# A nanobody against a DUF4325 domain

The surface covered by this nanobody comprised the target's N-terminal strand, the short helix and loop after it, and one face of a later helix. The target was a DUF4325 domain-containing protein from Gammaproteobacteria. All structures were computed, as was every verdict on whether a mutation helped, harmed or left binding alone.

Target: MKINIGAEFSVDPAGRYYSDGDASGEAFREEYLLPALRKLEKGEKLTIILDDGIESYGSSFLSEAFGGIVKHGYFDSKTLLNLIEIKFSNEEFAFFKDRIITYVNESKFNSEKYTRSSQ

Starting nanobody: QVQLQESGGGLVQAGGSLKLSCTASGLNENFVIMGWFRQIARKKREFVASITLLVGKTNYLDSVKGRFIISRDDAKNTLYLQMNSLKPEDTAVYYCAAATNVRYLKNLSSEVYWGQGTQVTVSS

This is the structural model for those sequences.
């Protein structure tokens, strides 16, 4: 199973919440990342392609998209990191992979109740 | 060799219903979105509805919201458009579309793959 962020979601992912725009971390998590994770079969991984038409990622986007899974209690950090596989062709994107892993590991499981930011 | 074949068009009275089908072949793993467009003679193709292939996120033209339902059968590689409460202004040739990037559909890029179209005629 594969999500290509640039092809399916946005080439300009930016912002934290729905109130920041449609390409925010909350929007990606709720509309693409979580539905895809919920469709995984036992033993399957979700491949996430970072670098198709995207120049960079902001910390608010990555923290809310990936760290938000853990902080809102959808998956703990170890489980989430075992379910995803982050891929890129451009080695500069190794930095963003490392940031994702950091935000996931720094997030405290189920520490914040999720409420949609633009309701 | 991507091929899209529409069916299900025809003549229907206002207030009636039709269900369009689009059978797809040759879609590889890079395809991310399919949709329906419509065209009245001498006008640009108009977006009607789209659905993303992995998670099934839908989008609709405002004037068809609540009347039209896009869906997909993954096992049959078939896209559907259920059209309810049809109006004479819905009369058009309806085209199935597929793309490897959501931007290509939004911008009507030359990278969009099209079917040959099916005529829908709604009489008053």
């Amino acid at each position: 199973m594969k999500i290509n962020i640039g092809a399916e979601f946005s080439v300009d992912p930016a912002g934290r919440y729905y109130s920041d725009g449609d390409a925010s971390g909350e929007a990606f998590r709720e509309e693409y990342l979580l539905p895809a994770l919920r469709k995984l079969e036992k033993g399957e991984k979700l491949t996430i392609i970072l670098d198709d038409g995207i120049e960079s990622y902001g910390s608010s986007f990555l923290s809310e998209a990936f760290g938000g899974i853990v902080k809102h209690g959808y998956f703990d950090s170890k489980t989430l990191l075992n379910l995803i596989e982050i891929k890129f062709s451009n080695e500069e994107f190794a930095f963003f992979k490392d940031r994702i892993i950091t935000y996931v590991n720094e997030s405290k499981f189920n520490s914040e109740k999720y409420t949609r930011s633009s309701q | 060799q991507v091929q899209l074949q529409e069916s299900g068009g025809g003549l229907v009275q206002a207030g009636g219903s039709l269900k369009l089908s689009c059978t797809a072949s040759g879609l590889n793993e890079n395809f991310v979105i399919m949709g329906w467009f419509r065209q009245i003679a001498r006008k640009k193709r108009e977006f009607v509805a789209s659905i993303t292939l992995l998670v099934g996120k839908t989008n609709y033209l405002d004037s068809v919201k609540g009347r039209f339902i896009i869906s997909r059968d993954d096992a049959k590689n078939t896209l559907y458009l259920q059209m309810n409460s049809l109006k004479p202004e819905d009369t058009a040739v309806y085209y199935c579309a597929a793309a490897t990037n959501v931007r290509y559909l939004k911008n009507l890029s030359s990278e969009v793959y099209w079917g040959q179209g099916t005529q829908v005629t709604v009489s008053s």

Numbering ran sequentially along each chain, without an antibody scheme. In the starting model, the binder's CDR1 hydrogen-bonded to target K2 through N30 and rested on target A7 and E8 through V32. In CDR2, L54 lay against target M1 and I3, with a backbone hydrogen bond to K39. V55 covered target Y32, P35 and A36, while K57 leaned on target E31 and Y32 and formed a salt bridge with E31. In CDR3, N101 and V102 met target A7, and R103 reached target V11.

Each mutant was made from, and compared with, the best design so far, called the incumbent. All mutations were in the binder.

## CDR2 across the strand and helix

L54→N + K57→R was predicted to be severely damaging. The pair replaced the leucine on target M1 and I3 with a polar amide and lengthened the positive side chain at target E31. No reliable pose emerged, so the new contacts were unknown.

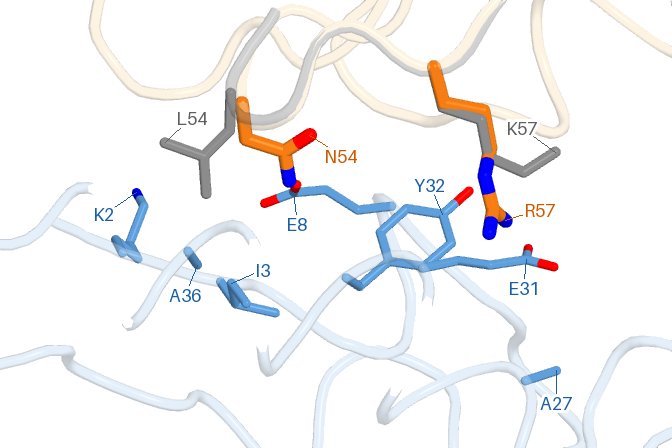
L54→N + K57→R laid onto the earlier pose near target I3, E8, E31 and Y32, with old side chains gray, new ones orange and target residues blue. Only one of the repeated predictions is pictured each time, with dashes for its possible hydrogen bonds; the discussion ignores those that don't recur across predictions.

N30→D + L54→N + K57→R also gave a large predicted loss. N54 hydrogen-bonded to target E8 and the K2 backbone, and R57 kept the bridge to target E31. However, the leucine's hydrophobic packing was gone, V55 left target P35, and D30 only grazed target K2. The new polar bonds apparently did not compensate.

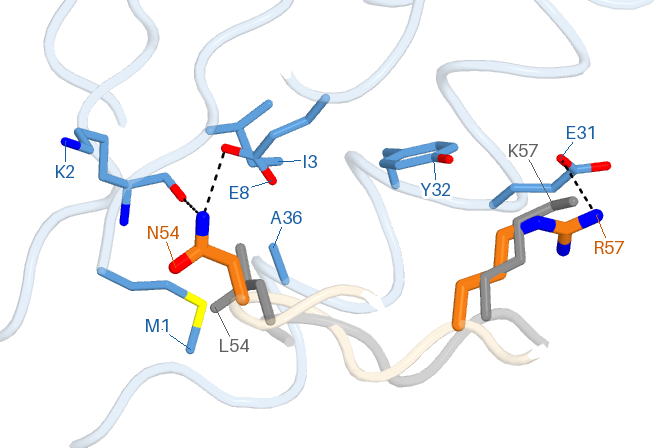
L54→N + K57→R near target M1, K2, E8, E31 and Y32.

With E29→D + L54→N + K57→R, the modelled interface deteriorated sharply. Binder E29 had only brushed target K2, and the shortened version could not be assessed because the complex was too uncertain. Neither CDR1 aspartate had rescued the CDR2 pair.

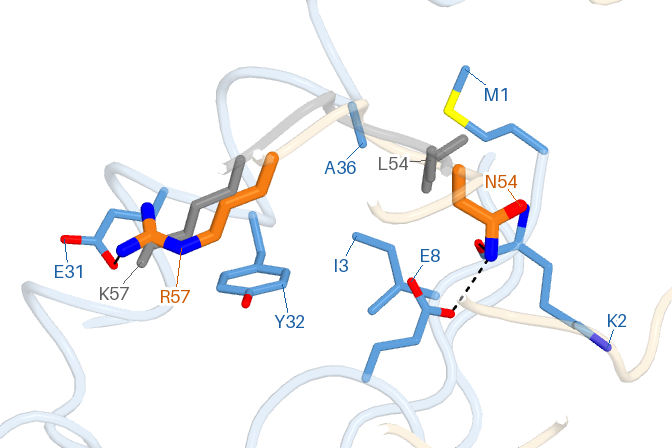
L54→N + K57→R beside target K2, I3, E31 and Y32.

## CDR1 and its neighbours at the target's N-terminus

E29→L + N30→I was far inferior by the score. Two polar residues beside target K2 became hydrocarbons, removing the amide that had bonded to it. That may have suited a lysine poorly, but there was no dependable pose to check.

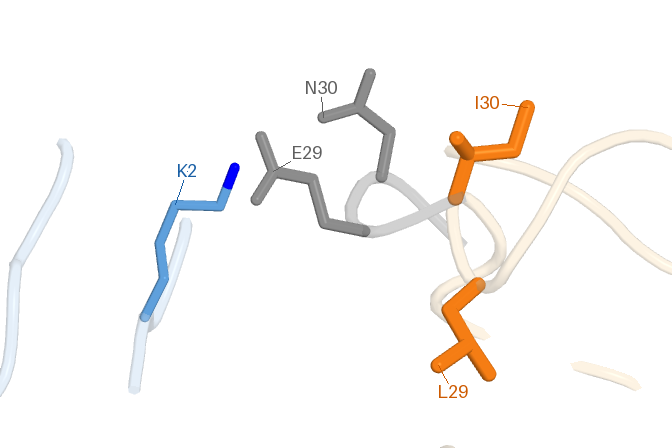
E29→L + N30→I beside target K2.

N30→L + V102→A was predicted to be tolerated, and the incumbent stayed. L30 gave up the hydrogen bond to target K2. A102 lost the valine's packing on target A7 and E8 but retained the backbone-to-backbone bond with A7. Neither original side chain therefore seemed essential.

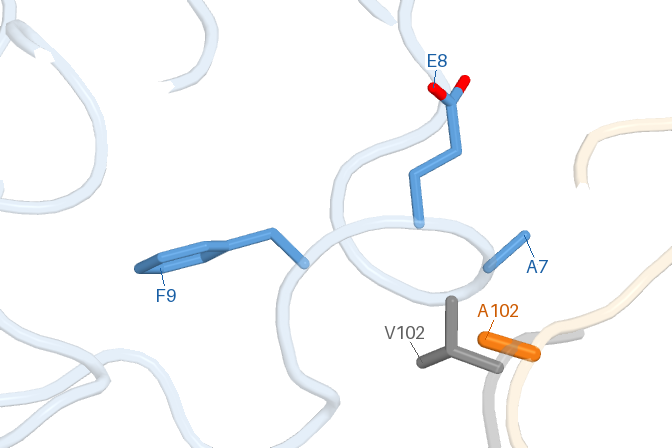
V102→A near target A7, E8 and F9.

The modelled interaction got weaker with N30→D + F31→I. D30 turned the hydrogen bond to target K2 into a salt bridge, and residue 31 had no lasting target contact in either form. The contacts did not explain the loss, although the phenylalanine may have supported the loop internally.

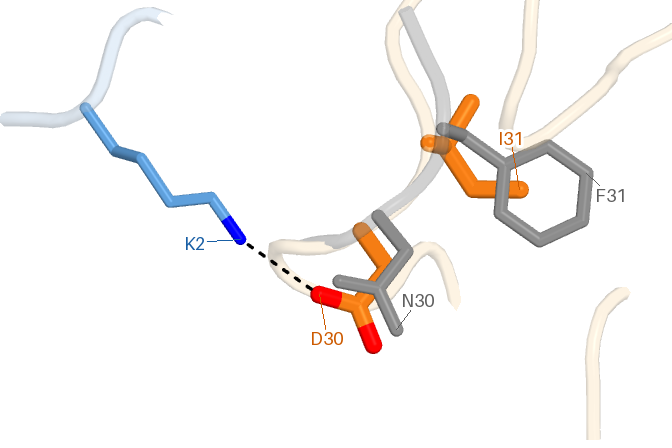
N30→D + F31→I near target K2.

## CDR2 and CDR3 on either side of the site

K57→M + N101→W brought a large predicted loss. Methionine could not form the salt bridge with target E31, and tryptophan added considerable bulk beside target A7. Without a trustworthy pose, either remained a possible cause.

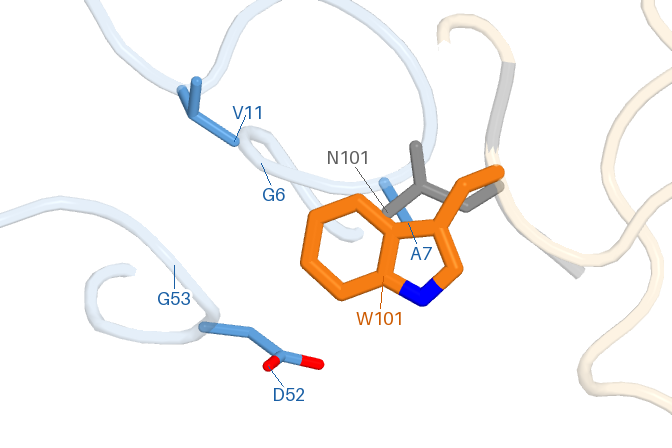
N101→W near target G6, A7, V11 and D52.

L54→T + N101→L + V102→K was predicted to be highly damaging. It shortened the side chain on target M1 and I3, made the contact at target A7 nonpolar, and put a charge in place of the valine on A7 and E8. The binder could not be placed with confidence, and the three effects were inseparable.

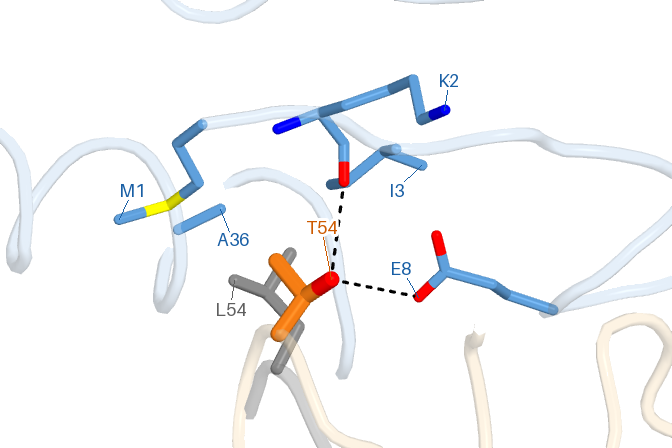
L54→T near target M1, I3 and E8.

For E29→D + T52→K, the modelled interface deteriorated greatly. Binder T52 had only skimmed target Y32, and a long, charged lysine might have disturbed CDR2 there. This was conjecture, since the pose was unresolved.

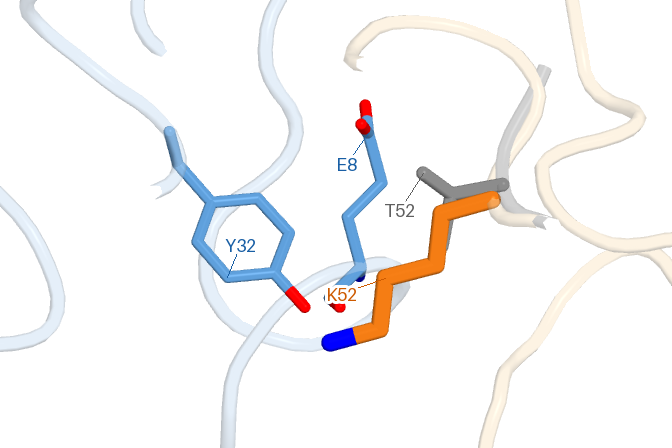
T52→K laid onto the earlier pose near target E8 and Y32.

L54→W + N101→K was inferior by the score. K101 stayed on target A7 and added a salt bridge to target D52, while W54 lay on target M1 and K2 rather than M1 and I3. V55 picked up target I3 and K39 but lost P35 and A36, and binder E29 replaced N30 in bonding to target K2. The bulky ring may have shifted CDR2 along the helix at a cost the bridge did not cover.

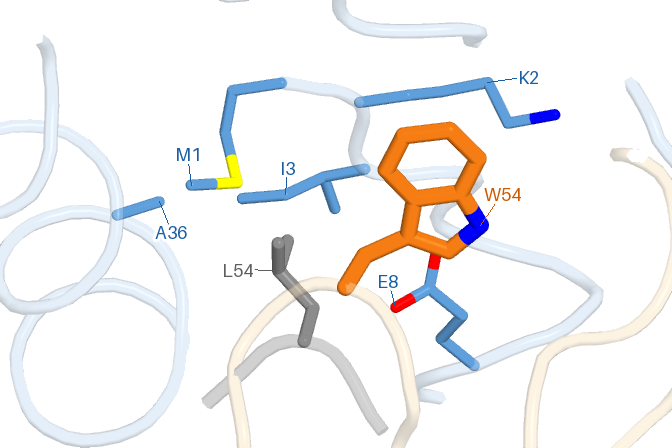
L54→W near target M1, K2 and I3.

T100→V + N101→V made the modelled interaction weaker. Residue 100 still scarcely met target A7, and residue 101 still rested on it. Removing these two polar groups bought no new packing, and the contacts offered no clear reason for the decline.

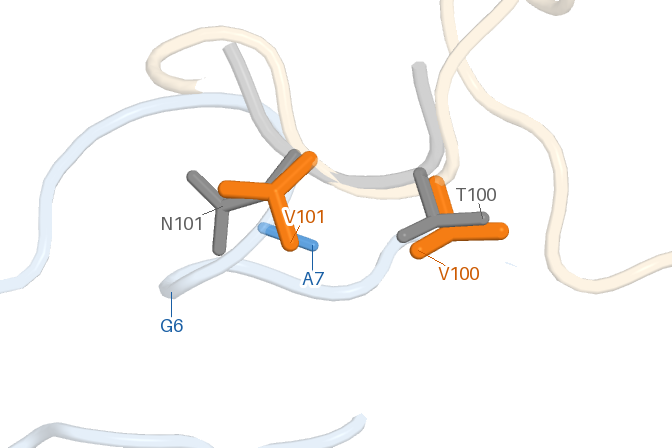
T100→V + N101→V beside target G6 and A7.

L54→N + N101→R made the modelled interaction stronger, and this mutant became the incumbent. N54 traded the leucine's packing for contact with target K2 and E8, hydrogen-bonding to E8 and the K2 backbone. R101 kept target A7 and formed a salt bridge with target D52. V55 gained target I3 and lost P35, and N30 released target K2. Since N54 had appeared in several losing mutants, its value seemed to depend on its partners.

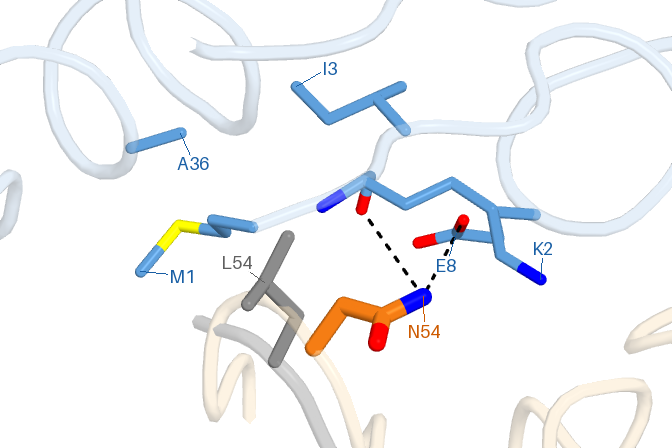
L54→N near target M1, K2, I3 and E8.

## The charged rim around target D52 and E31

E29→D + R101→N was a predicted loss against the new incumbent. D29 kept the backbone hydrogen bond to target K2 that E29 now made. Restoring N101 removed the bridge to target D52, and N54 lost its packing on target K2. The missing charge pair was a plausible cause, though it was not tested alone.

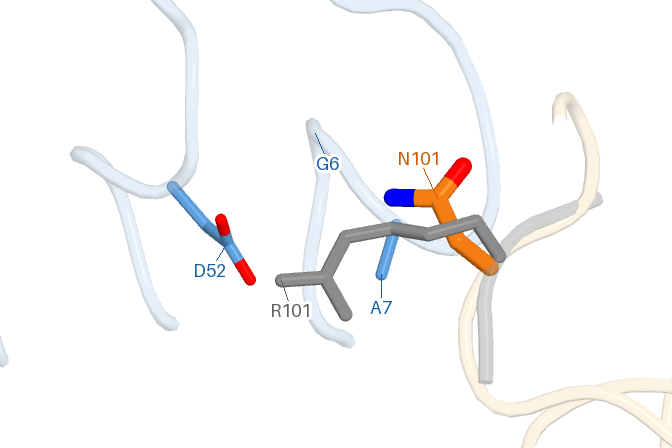
R101→N near target G6, A7 and D52.

N30→D + K57→R was predicted to be damaging. K57 in this incumbent only leaned on target E31 and Y32, and arginine restored the salt bridge to E31, while D30 drifted away from target K2. These contacts did not account for the result, but every mutant containing D30 had scored below its parent.

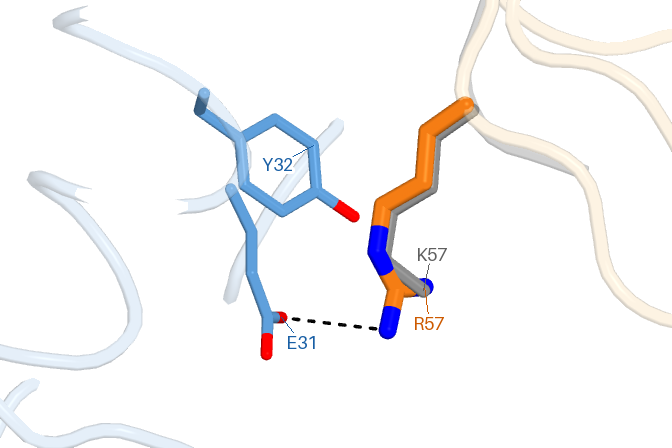
K57→R beside target E31 and Y32.

The modelled interface also deteriorated with R101→N + N107→S. Binder residue 107 made no persistent target contact before or after. The bridge to target D52 disappeared again, despite added packing of V102 on target A7, which strengthened the inference that R101 helped this incumbent.

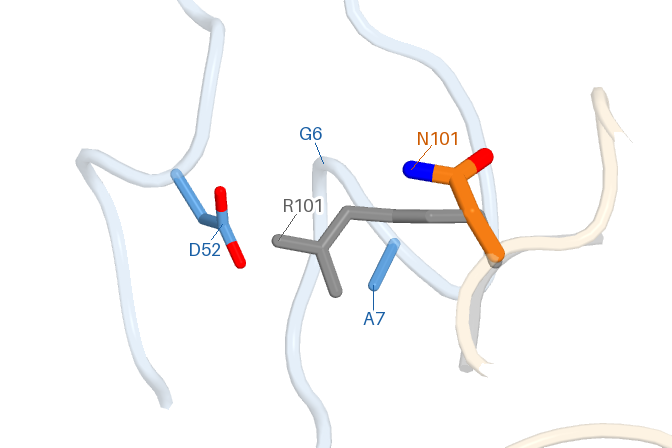
R101→N with target G6, A7 and D52.

## The CDR2 turn

N54→Y + V55→I + T100→E was far inferior by the score. Y54 kept contact with target K2 but lost both of the asparagine's hydrogen bonds. I55 held target I3, Y32 and K39 but left A36, and E100 remained marginal at target A7. Larger side chains thus made fewer contacts, suggesting a poor fit in the turn.

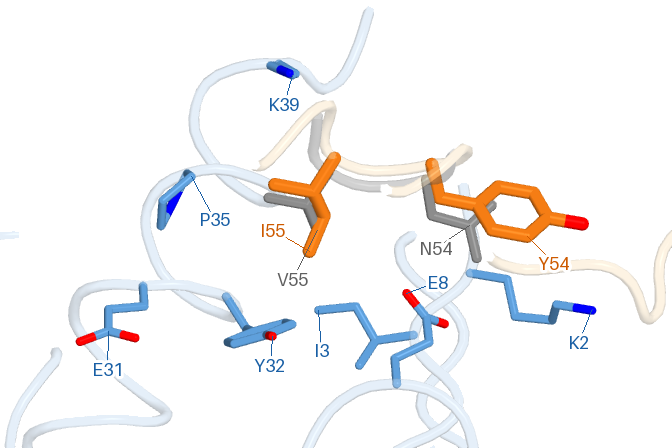
N54→Y + V55→I near target K2, I3, E8, Y32 and K39.

T52→P + K57→R + R101→N was predicted to be advantageous and became the incumbent. P52 had no steady target contact, yet the contacts of CDR2 changed throughout. R57 bridged to target E31, packed against D22 and Y32, and hydrogen-bonded to the D22 backbone, while its own backbone bonded to Y32. G56 made a backbone-to-backbone bond with target E31, V55 regained target P35, and N54 moved from target K2 to M1 and K39. These gains apparently outweighed losing the bridge to target D52 and the contact of V32 with target A7.

This design differed from the very first mutant only by T52→P, which isolated the proline as decisive in that background. Its ring restricts the backbone and probably favored a loop shape that suited N54 and R57.

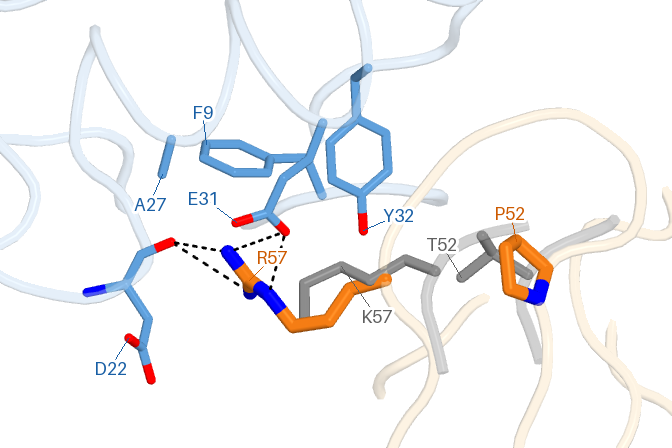
T52→P + K57→R near target D22, A27, E31 and Y32, with the old binder laid onto the new pose.

E29→W + N54→V + G56→I produced a large predicted loss, with no credible pose. Tryptophan added bulk near target K2, and valine could not make the side-chain hydrogen bonds available to N54 beside target K39. Isoleucine may also have strained the turn where G56 bonded to target E31.

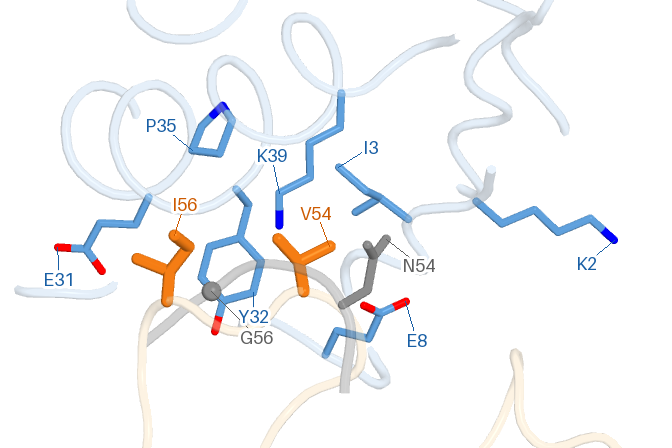
N54→V + G56→I near target K2, E31, Y32 and K39.

## What the target wanted

The best design carried T52→P + L54→N + K57→R. It was far superior to the start by the score, and its interface was confidently predicted.

Final nanobody: QVQLQESGGGLVQAGGSLKLSCTASGLNENFVIMGWFRQIARKKREFVASIPLNVGRTNYLDSVKGRFIISRDDAKNTLYLQMNSLKPEDTAVYYCAAATNVRYLKNLSSEVYWGQGTQVTVSS

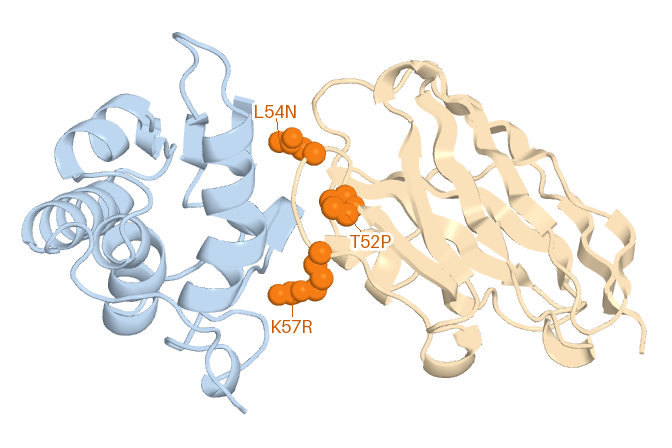
The final complex, with the target pale blue, the binder pale orange and side chains that differ from the start as orange spheres.

The predictions favored an interface carried by CDR2. It had a compact hydrophobic V55 on target I3, Y32, P35 and A36, a small polar N54 by target M1 and K39, and G56 with its backbone against target E31. R57 reached across target D22, E31 and Y32. These residues worked as a set with P52, without which the same sequence fared far worse than the start.

At the other end, binder V32 met target E8, and N101 and V102 held target A7, with alanine apparently acceptable at 102. Arginine at 101 could reach target D52 and seemed useful before the proline arrived, but it was never tested alongside P52.

The predictions disfavored mutants with aromatic residues at binder 54, lysine at 52, bulk at 56, uncharged methionine at 57, hydrophobic residues at 101 or aspartate at 29 or 30, although all of these came with other mutations. An extra salt bridge did not ensure a predicted gain, and the best result came when CDR2 could lay both its backbone and its side chains along the target helix.